# Editing a minibinder against a bacterial diacylglyceryl transferase

The binder covers a surface of bacterial diacylglyceryl transferase made of a tryptophan-bearing loop, a stretch where a loop runs into a proline-containing helix, and another helix presenting tyrosine, glutamine and methionine. All structures and changes in binding here come from prediction, not experiment.

Target sequence: MSIQWHETTEQPHVNPLDLVEEIVVANDWRFERQDSDELAVEVAGTWCNYRLLFIWQDDFSSLQFFCQYCIAVPDPIRDKLYPLLGKVNERLWLGHFIFPSDEVSPVFRHTLLMRGTSGASLEQIEDLVDFGLSEAERFYPAFQYVIMGGGDADQALKAAIVDILGEA

Starting binder, 70 residues: SELEKIEAKAQEKLDELMAAKSPEERAEVMKEFRKLLKEQLKKSDLKEEVKEIFQKFEQMMYEEVAKMEQ

In silico complex, binder last:
Amino acid sequence: MSIQWHETTEQPHVNPLDLVEEIVVANDWRFERQDSDELAVEVAGTWCNYRLLFIWQDDFSSLQFFCQYCIAVPDPIRDKLYPLLGKVNERLWLGHFIFPSDEVSPVFRHTLLMRGTSGASLEQIEDLVDFGLSEAERFYPAFQYVIMGGGDADQALKAAIVDILGEA
Amino acid sequence: SELEKIEAKAQEKLDELMAAKSPEERAEVMKEFRKLLKEQLKKSDLKEEVKEIFQKFEQMMYEEVAKMEQ
């Protein structure tokens, strides 16, 4: 690879978790700040209380965001969900769902890269949270369809998409 | 009580799931279960308690399906 990274004497990047915490407090969400680099938040949704996780990666000047469902997928069913992840993710314009081997449920994730910027804005963080929660809510019925033994990921997505478009 | 009535409705859906003969029937029961949750959340001031009941029964439904798939 012929790309070279520029070495610069940049100002330290501002840790965005203080801003995230301000947003969380303003919304009266329950949260726990592990240290300066990790913030966990609980947000009430229709289907469950979602767990949001923000991780600041100082080495890469990046903010990781995760939104986790409140369900535990039984081990015999786990492998049925991986084809659905592929189909769901192709419909996303931001972020993606994963099902890590050490987790019990699918997780939506997205990472903001901030190198060379003035840091995160309030609007960026609000939009990311809104998007993650909205997509988790939108695709929950599709995950349930496959869990119930519906092995056709395309049918699961059709049912989930129709529900979103056809309901107020 | 309100919560006892809601729990009975959730139990009816679990019973329907266990009686279902196909994955399609199970998916239909889950669709009705989701609709029931939305309806109860609109009517009730005890939203967190309602969600806890539905989450308990939802997890039991997943465990029953896992047994059927083995």

Binder helix 2 lies against target W47, Q144, Y145 and M148, while helix 3 runs from target N49 past Q144 to I77 and K80. Each design is made from the baseline, the best binder so far, and compared with it. Residues belong to the binder unless marked as the target's.

## Q59R and E63F

This pair is expected to reduce affinity. Q59 rests on target A72 and hydrogen-bonds to its backbone, whereas arginine finds no steady partner. F63, like the glutamate before it, only grazes target P74, so it apparently offers nothing in return.

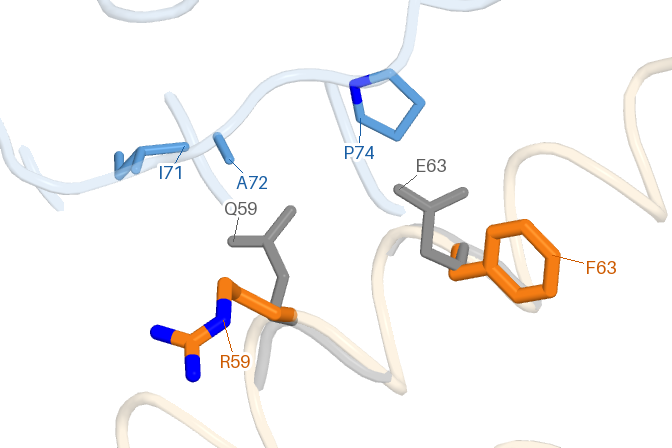
Q59R and E63F near target I71, A72 and P74, with old side chains gray, new ones orange and target residues blue. These views use one predicted model apiece and draw its polar contacts as dashes; a bond that most other predictions lack is treated as absent in the text.

## A27I and E69Y

Together these edits are expected to enhance affinity, and both enter the baseline. Position 27 still meets target Y145, now with a larger nonpolar side chain. Y69 trades a salt bridge with target K80 for packing against target I77 and K80. Either edit could account for the gain.

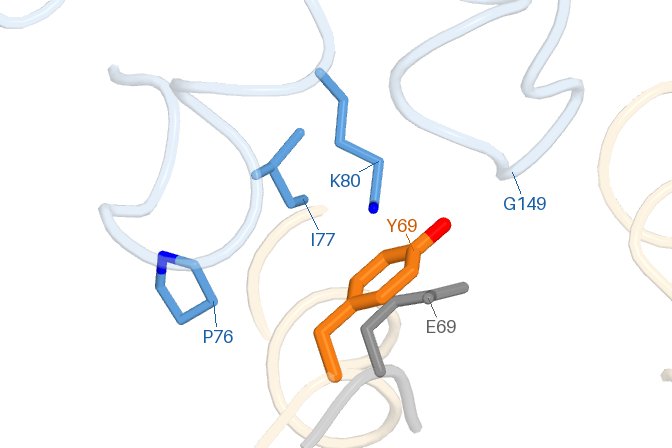
E69Y beside target I77 and K80.

## I27L and E48D

The design is expected to reduce affinity sharply. L27 keeps target Y145 and also reaches target M148 and G150. D48, a carbon shorter than glutamate, loses the hydrogen bond to target N49. Elsewhere, R34 leaves target P141 and V65 leaves target I77, suggesting a wider shift in fit.

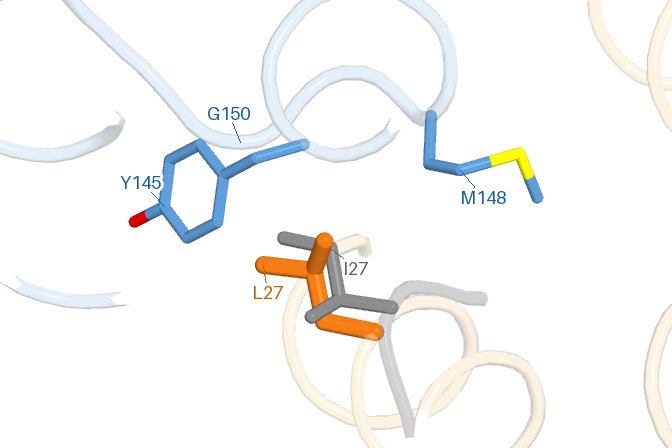
I27L among target Y145, M148 and G150.

## I27Y and R34I

A large reduction in affinity is expected. Y27 contacts target Y145 and adds target A159. R34 lies against target W47, P141 and Q144, hydrogen-bonds to that glutamine and forms a salt bridge with target D163. Short, nonpolar isoleucine only skims target W47 and Q144, which may explain much of the loss.

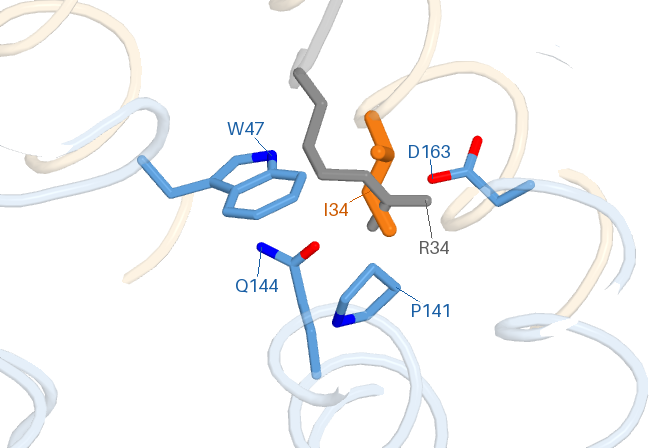
R34I with target W47, P141, Q144 and D163.

## L17F and K38T

These edits are expected to reduce affinity greatly. F17, on helix 1, presses more closely on target M148, but R26 loses its packing and backbone hydrogen bond there, perhaps displaced by the ring. T38 gives up lysine's packing against target T46 and W47, scarcely reaching the tryptophan.

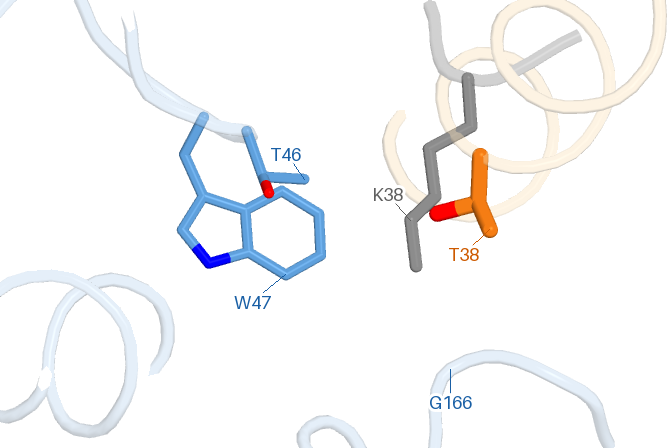
K38T beside target T46 and W47.

## I27M and K51R

Affinity is expected to fall with this pair. M27 retains target Y145 and adds target G150. K51 hydrogen-bonds to target N49 and the backbone of target G45, while arginine keeps only the backbone bond. The cost could lie there or in methionine's greater flexibility.

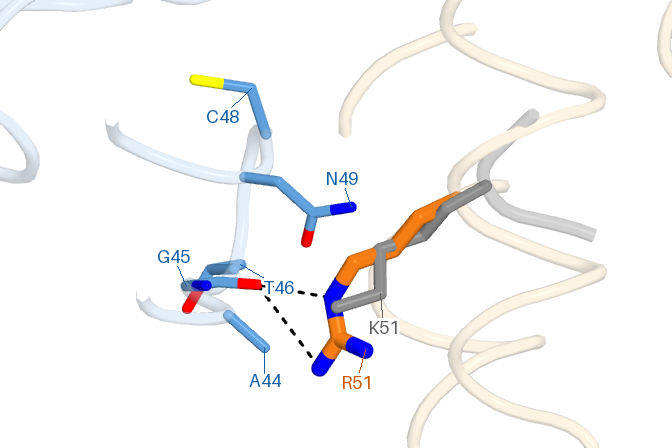
K51R near target G45 and N49.

## E48D and Y69E

This combination is expected to reduce affinity. E69 regains the salt bridge to target K80 in place of tyrosine's packing. At the other end of helix 3, both D48 and K51 are left without hydrogen bonds to target N49, a plausible source of the loss.

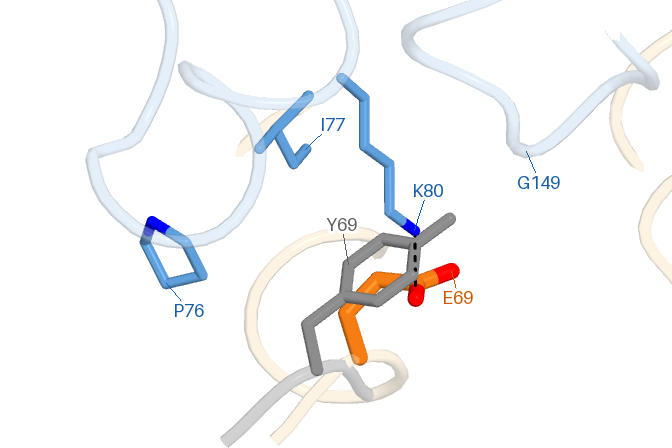
Y69E beside target I77 and K80.

## Y62H and V65Q

The edits are expected to reduce affinity severely. In the baseline, Y62 nestles among target I71, P74, I147 and M148 and hydrogen-bonds to target Q144, while V65 covers target I77 and M148. The edited binder cannot be placed reliably, so its contacts are unknown. More polar side chains probably suit this hydrophobic patch poorly.

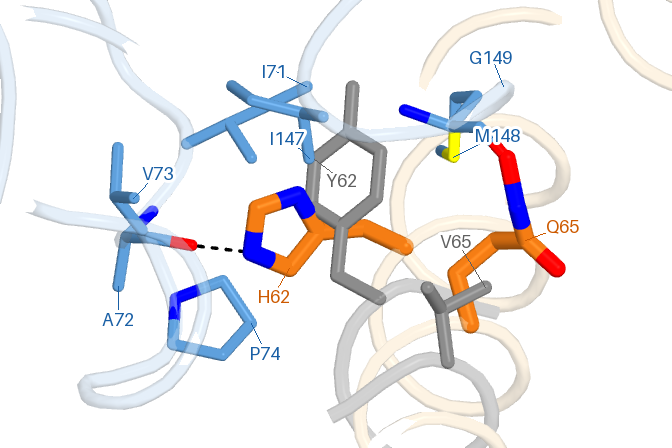
Y62H and V65Q near target I71, P74, I147 and M148.

## R26H and Y62S

Here a steep drop in affinity is expected, and the modelled placement is again too uncertain to interpret. Serine lacks the ring that fills the site around position 62. Histidine may be too short to reproduce R26's hydrogen bond to the backbone of target M148.

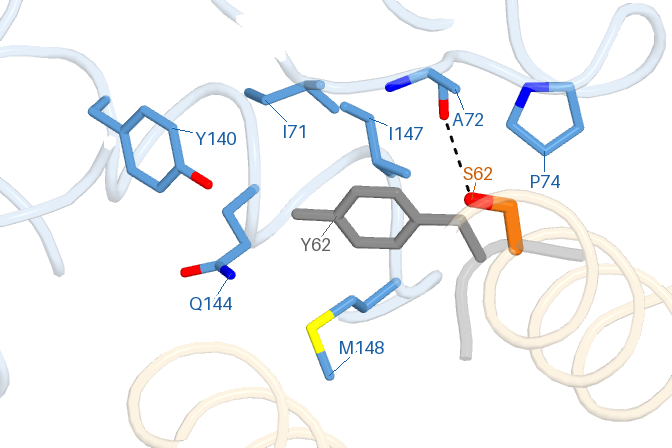
Y62S among target I71, P74, Q144, I147 and M148.

## L41F and Y69W

This design is expected to reduce affinity substantially. L41 just brushes target T46, and phenylalanine makes no lasting contact. W69 keeps target I77 and K80 and adds target G149, but K51 loses its bond to target N49. These modest changes do not readily explain so large an effect.

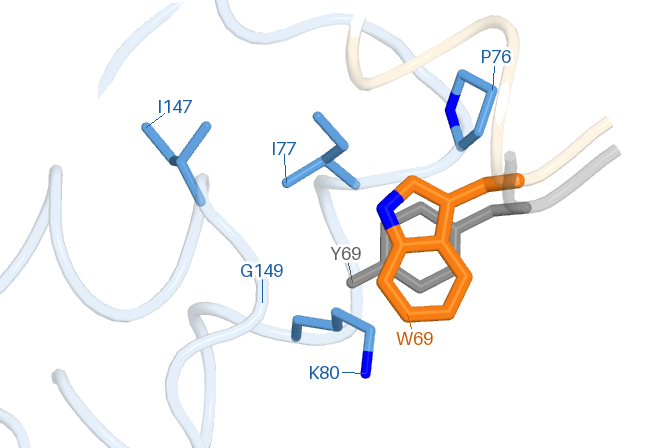
Y69W with target I77, K80 and G149.

## M30I and K38L

The pair is expected to enhance affinity and is carried forward. I30 covers target Q144 and M148 as methionine does, with a less flexible side chain. L38 stays on target W47 and exchanges target T46 for E167. Compact hydrophobic groups may fit these surfaces better, though neither edit is tested alone.

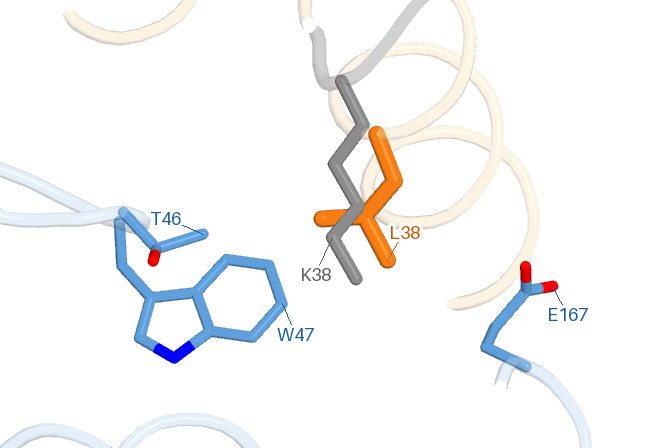
K38L near target T46, W47 and E167.

## I27A and E48A

Shortening both side chains is expected to reduce affinity. A27 still touches target Y145 but has less surface to offer. E48 only lightly meets target A44 and N49 in this baseline, and alanine loses even that. R26's packing on target M148 and Y62's bond to target Q144 also disappear, suggesting a looser fit.

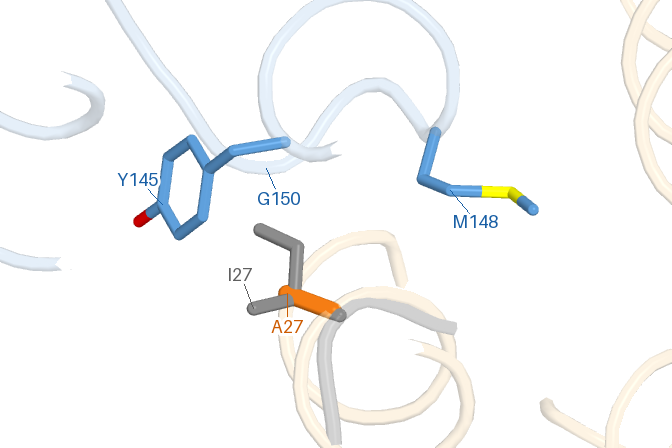
I27A beside target Y145, M148 and G150.

## L17Y and Y69F

These edits are expected to reduce affinity markedly. Y17 keeps leucine's contact with target M148 and hydrogen-bonds to its backbone, while R26 loses its hold there and P23 leaves target G149. As with L17F, a ring at 17 may compete with R26. F69 stays on target I77 but swaps target K80 for P76.

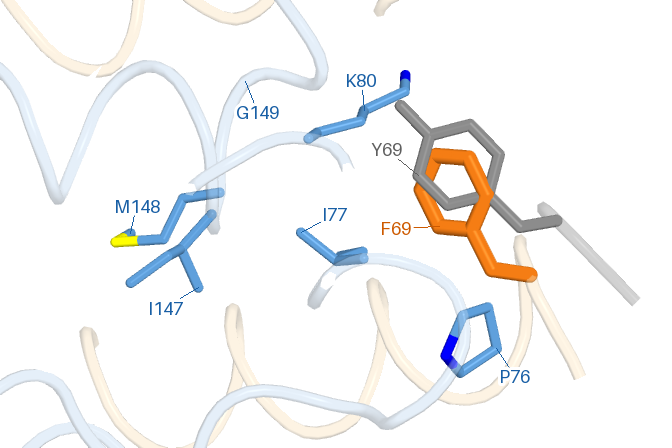
Y69F near target P76, I77 and K80.

## L41F and Y62F

Affinity is expected to be much reduced. F62 keeps tyrosine's hydrophobic neighbours but, lacking the hydroxyl, cannot hydrogen-bond to target Q144. F41 again loses the faint contact with target T46. The hydroxyl may matter, but both designs containing L41F fare badly, so the cause remains open.

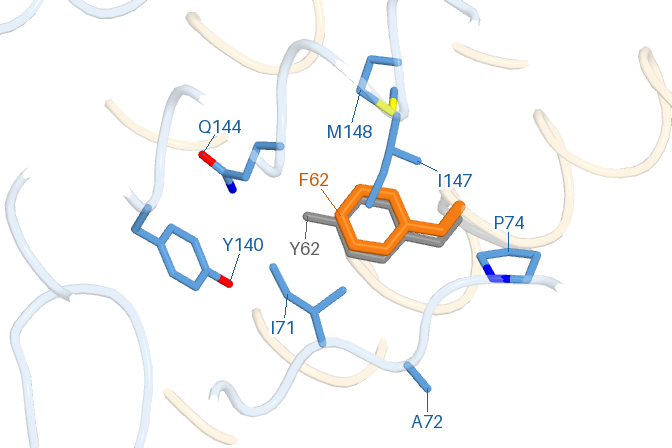
Y62F among target I71, P74, Q144, I147 and M148.

## P23Y and E58I

This pair is expected to reduce affinity strongly. Y23 keeps target G149 and gains target M148, where R26 loses its packing. Isoleucine cannot make E58's hydrogen bonds to target Y140 and Q144, and L37 comes away from target W47. New contacts with target Y145 apparently do not compensate.

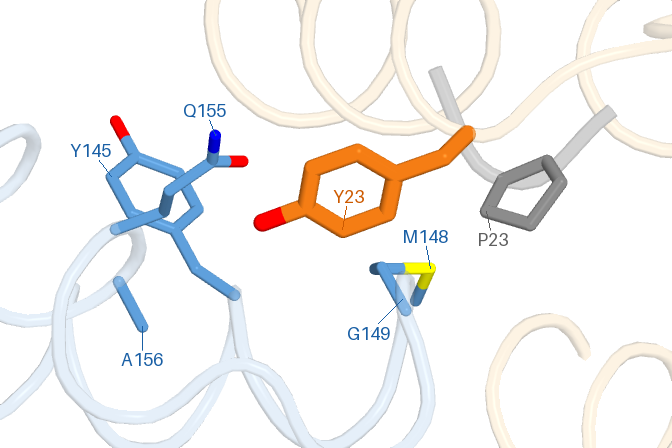
P23Y beside target M148 and G149.

## K31E and Y69E

The design is expected to enhance affinity and becomes the baseline. K31 sits at the fringe of target D163, and E31 has no steady target contact. E69 replaces tyrosine's packing with the salt bridge to target K80. That bridge or the more negative overall charge may help, but Y69E also appears in a losing design with E48D, so its own contribution is uncertain.

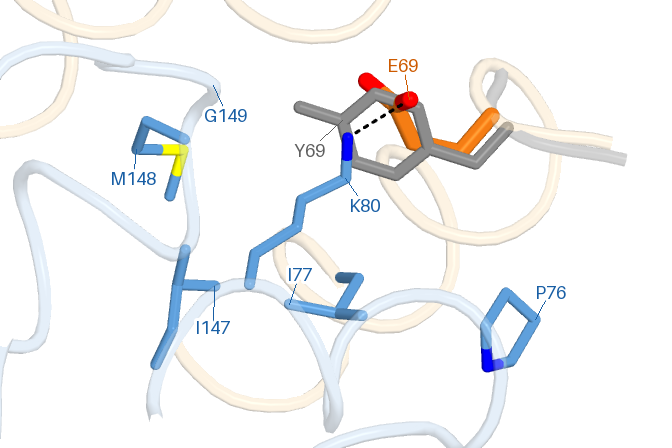
Y69E with target P76, I77 and K80.

## I30M and L38K

Restoring these starting residues is expected to reduce affinity. M30 still meets target Q144 and M148, and K38 keeps target W47 while gaining a salt bridge to target D163. The contacts alone do not explain the loss, but it agrees with the earlier preference for I30 and L38 together.

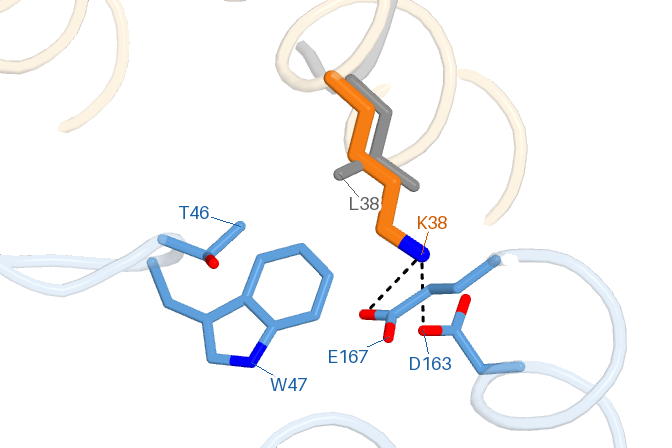
L38K near target W47, D163 and E167.

## K51R and A66G

Affinity is expected to be essentially unchanged, and the baseline stays. R51 keeps the backbone bond to target G45, but neither it nor E48 now bonds to target N49. Without alanine's methyl group, G66 hardly reaches target P74, P76 and I77. These contacts seem dispensable here, which cautions against blaming earlier losses on target N49 alone.

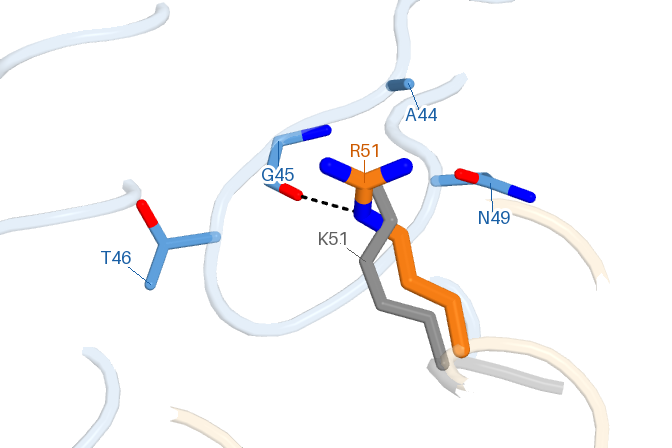
K51R beside target A44, G45 and N49.

## E48N and E58I

These edits are expected to reduce affinity. N48 only grazes target A44, and the bonds from positions 48 and 51 to target N49 vanish. I58 again forfeits the hydrogen bonds to target Y140 and Q144. Both designs with E58I lose ground, consistent with this polar site preferring a hydrogen-bond acceptor.

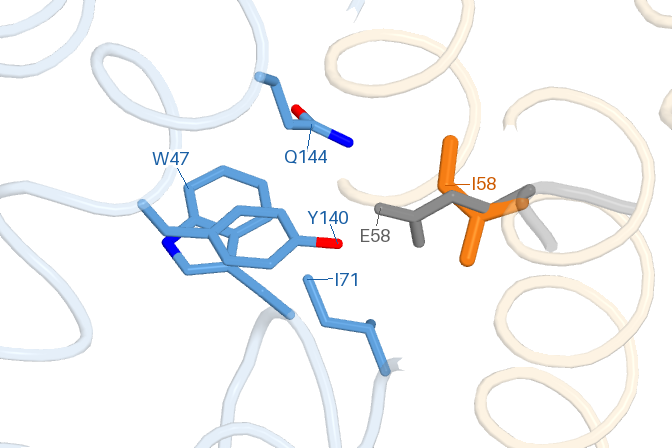
E58I near target Y140 and Q144.

## The final design: A27I, M30I, K31E and K38L

Best design overall: SELEKIEAKAQEKLDELMAAKSPEERIEVIEEFRKLLLEQLKKSDLKEEVKEIFQKFEQMMYEEVAKMEQ

Relative to the start, these edits are expected to enhance affinity greatly, and the interface is modelled with confidence. Position 69 ends as it begins, a glutamate.

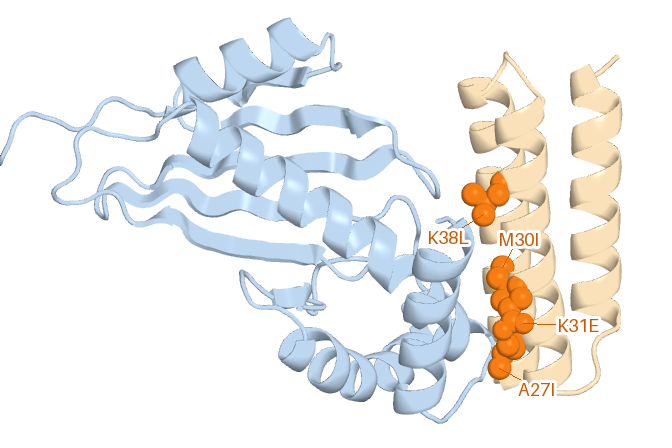
The final complex, with the target pale blue, the binder pale orange and side chains that differ from the start as orange spheres.

## What this target wants from a binder

On helix 2, the predictions favor branched hydrophobic side chains: I27 on target Y145, I30 on target Q144 and M148, and L37 and L38 on target W47. Long arginines supply both packing and hydrogen bonds, R26 at target M148 and R34 at target Q144.

On helix 3, they favor Y62 and V65 over the hydrophobic patch, an acceptor such as E58 facing target Y140 and Q144, and Q59 at the backbone of target A72. E69 pairs with target K80 and is favored in combination with E31. E48 and K51 reach target N49, though those bonds appear less essential.

The predictions argue against rings at 17 or 41, small or more polar replacements at 62, and isoleucine at 34 or 58, although each was tried only alongside another edit. Designs that add bulk while losing established hydrogen bonds are repeatedly predicted to bind more weakly, even when they gain new contacts.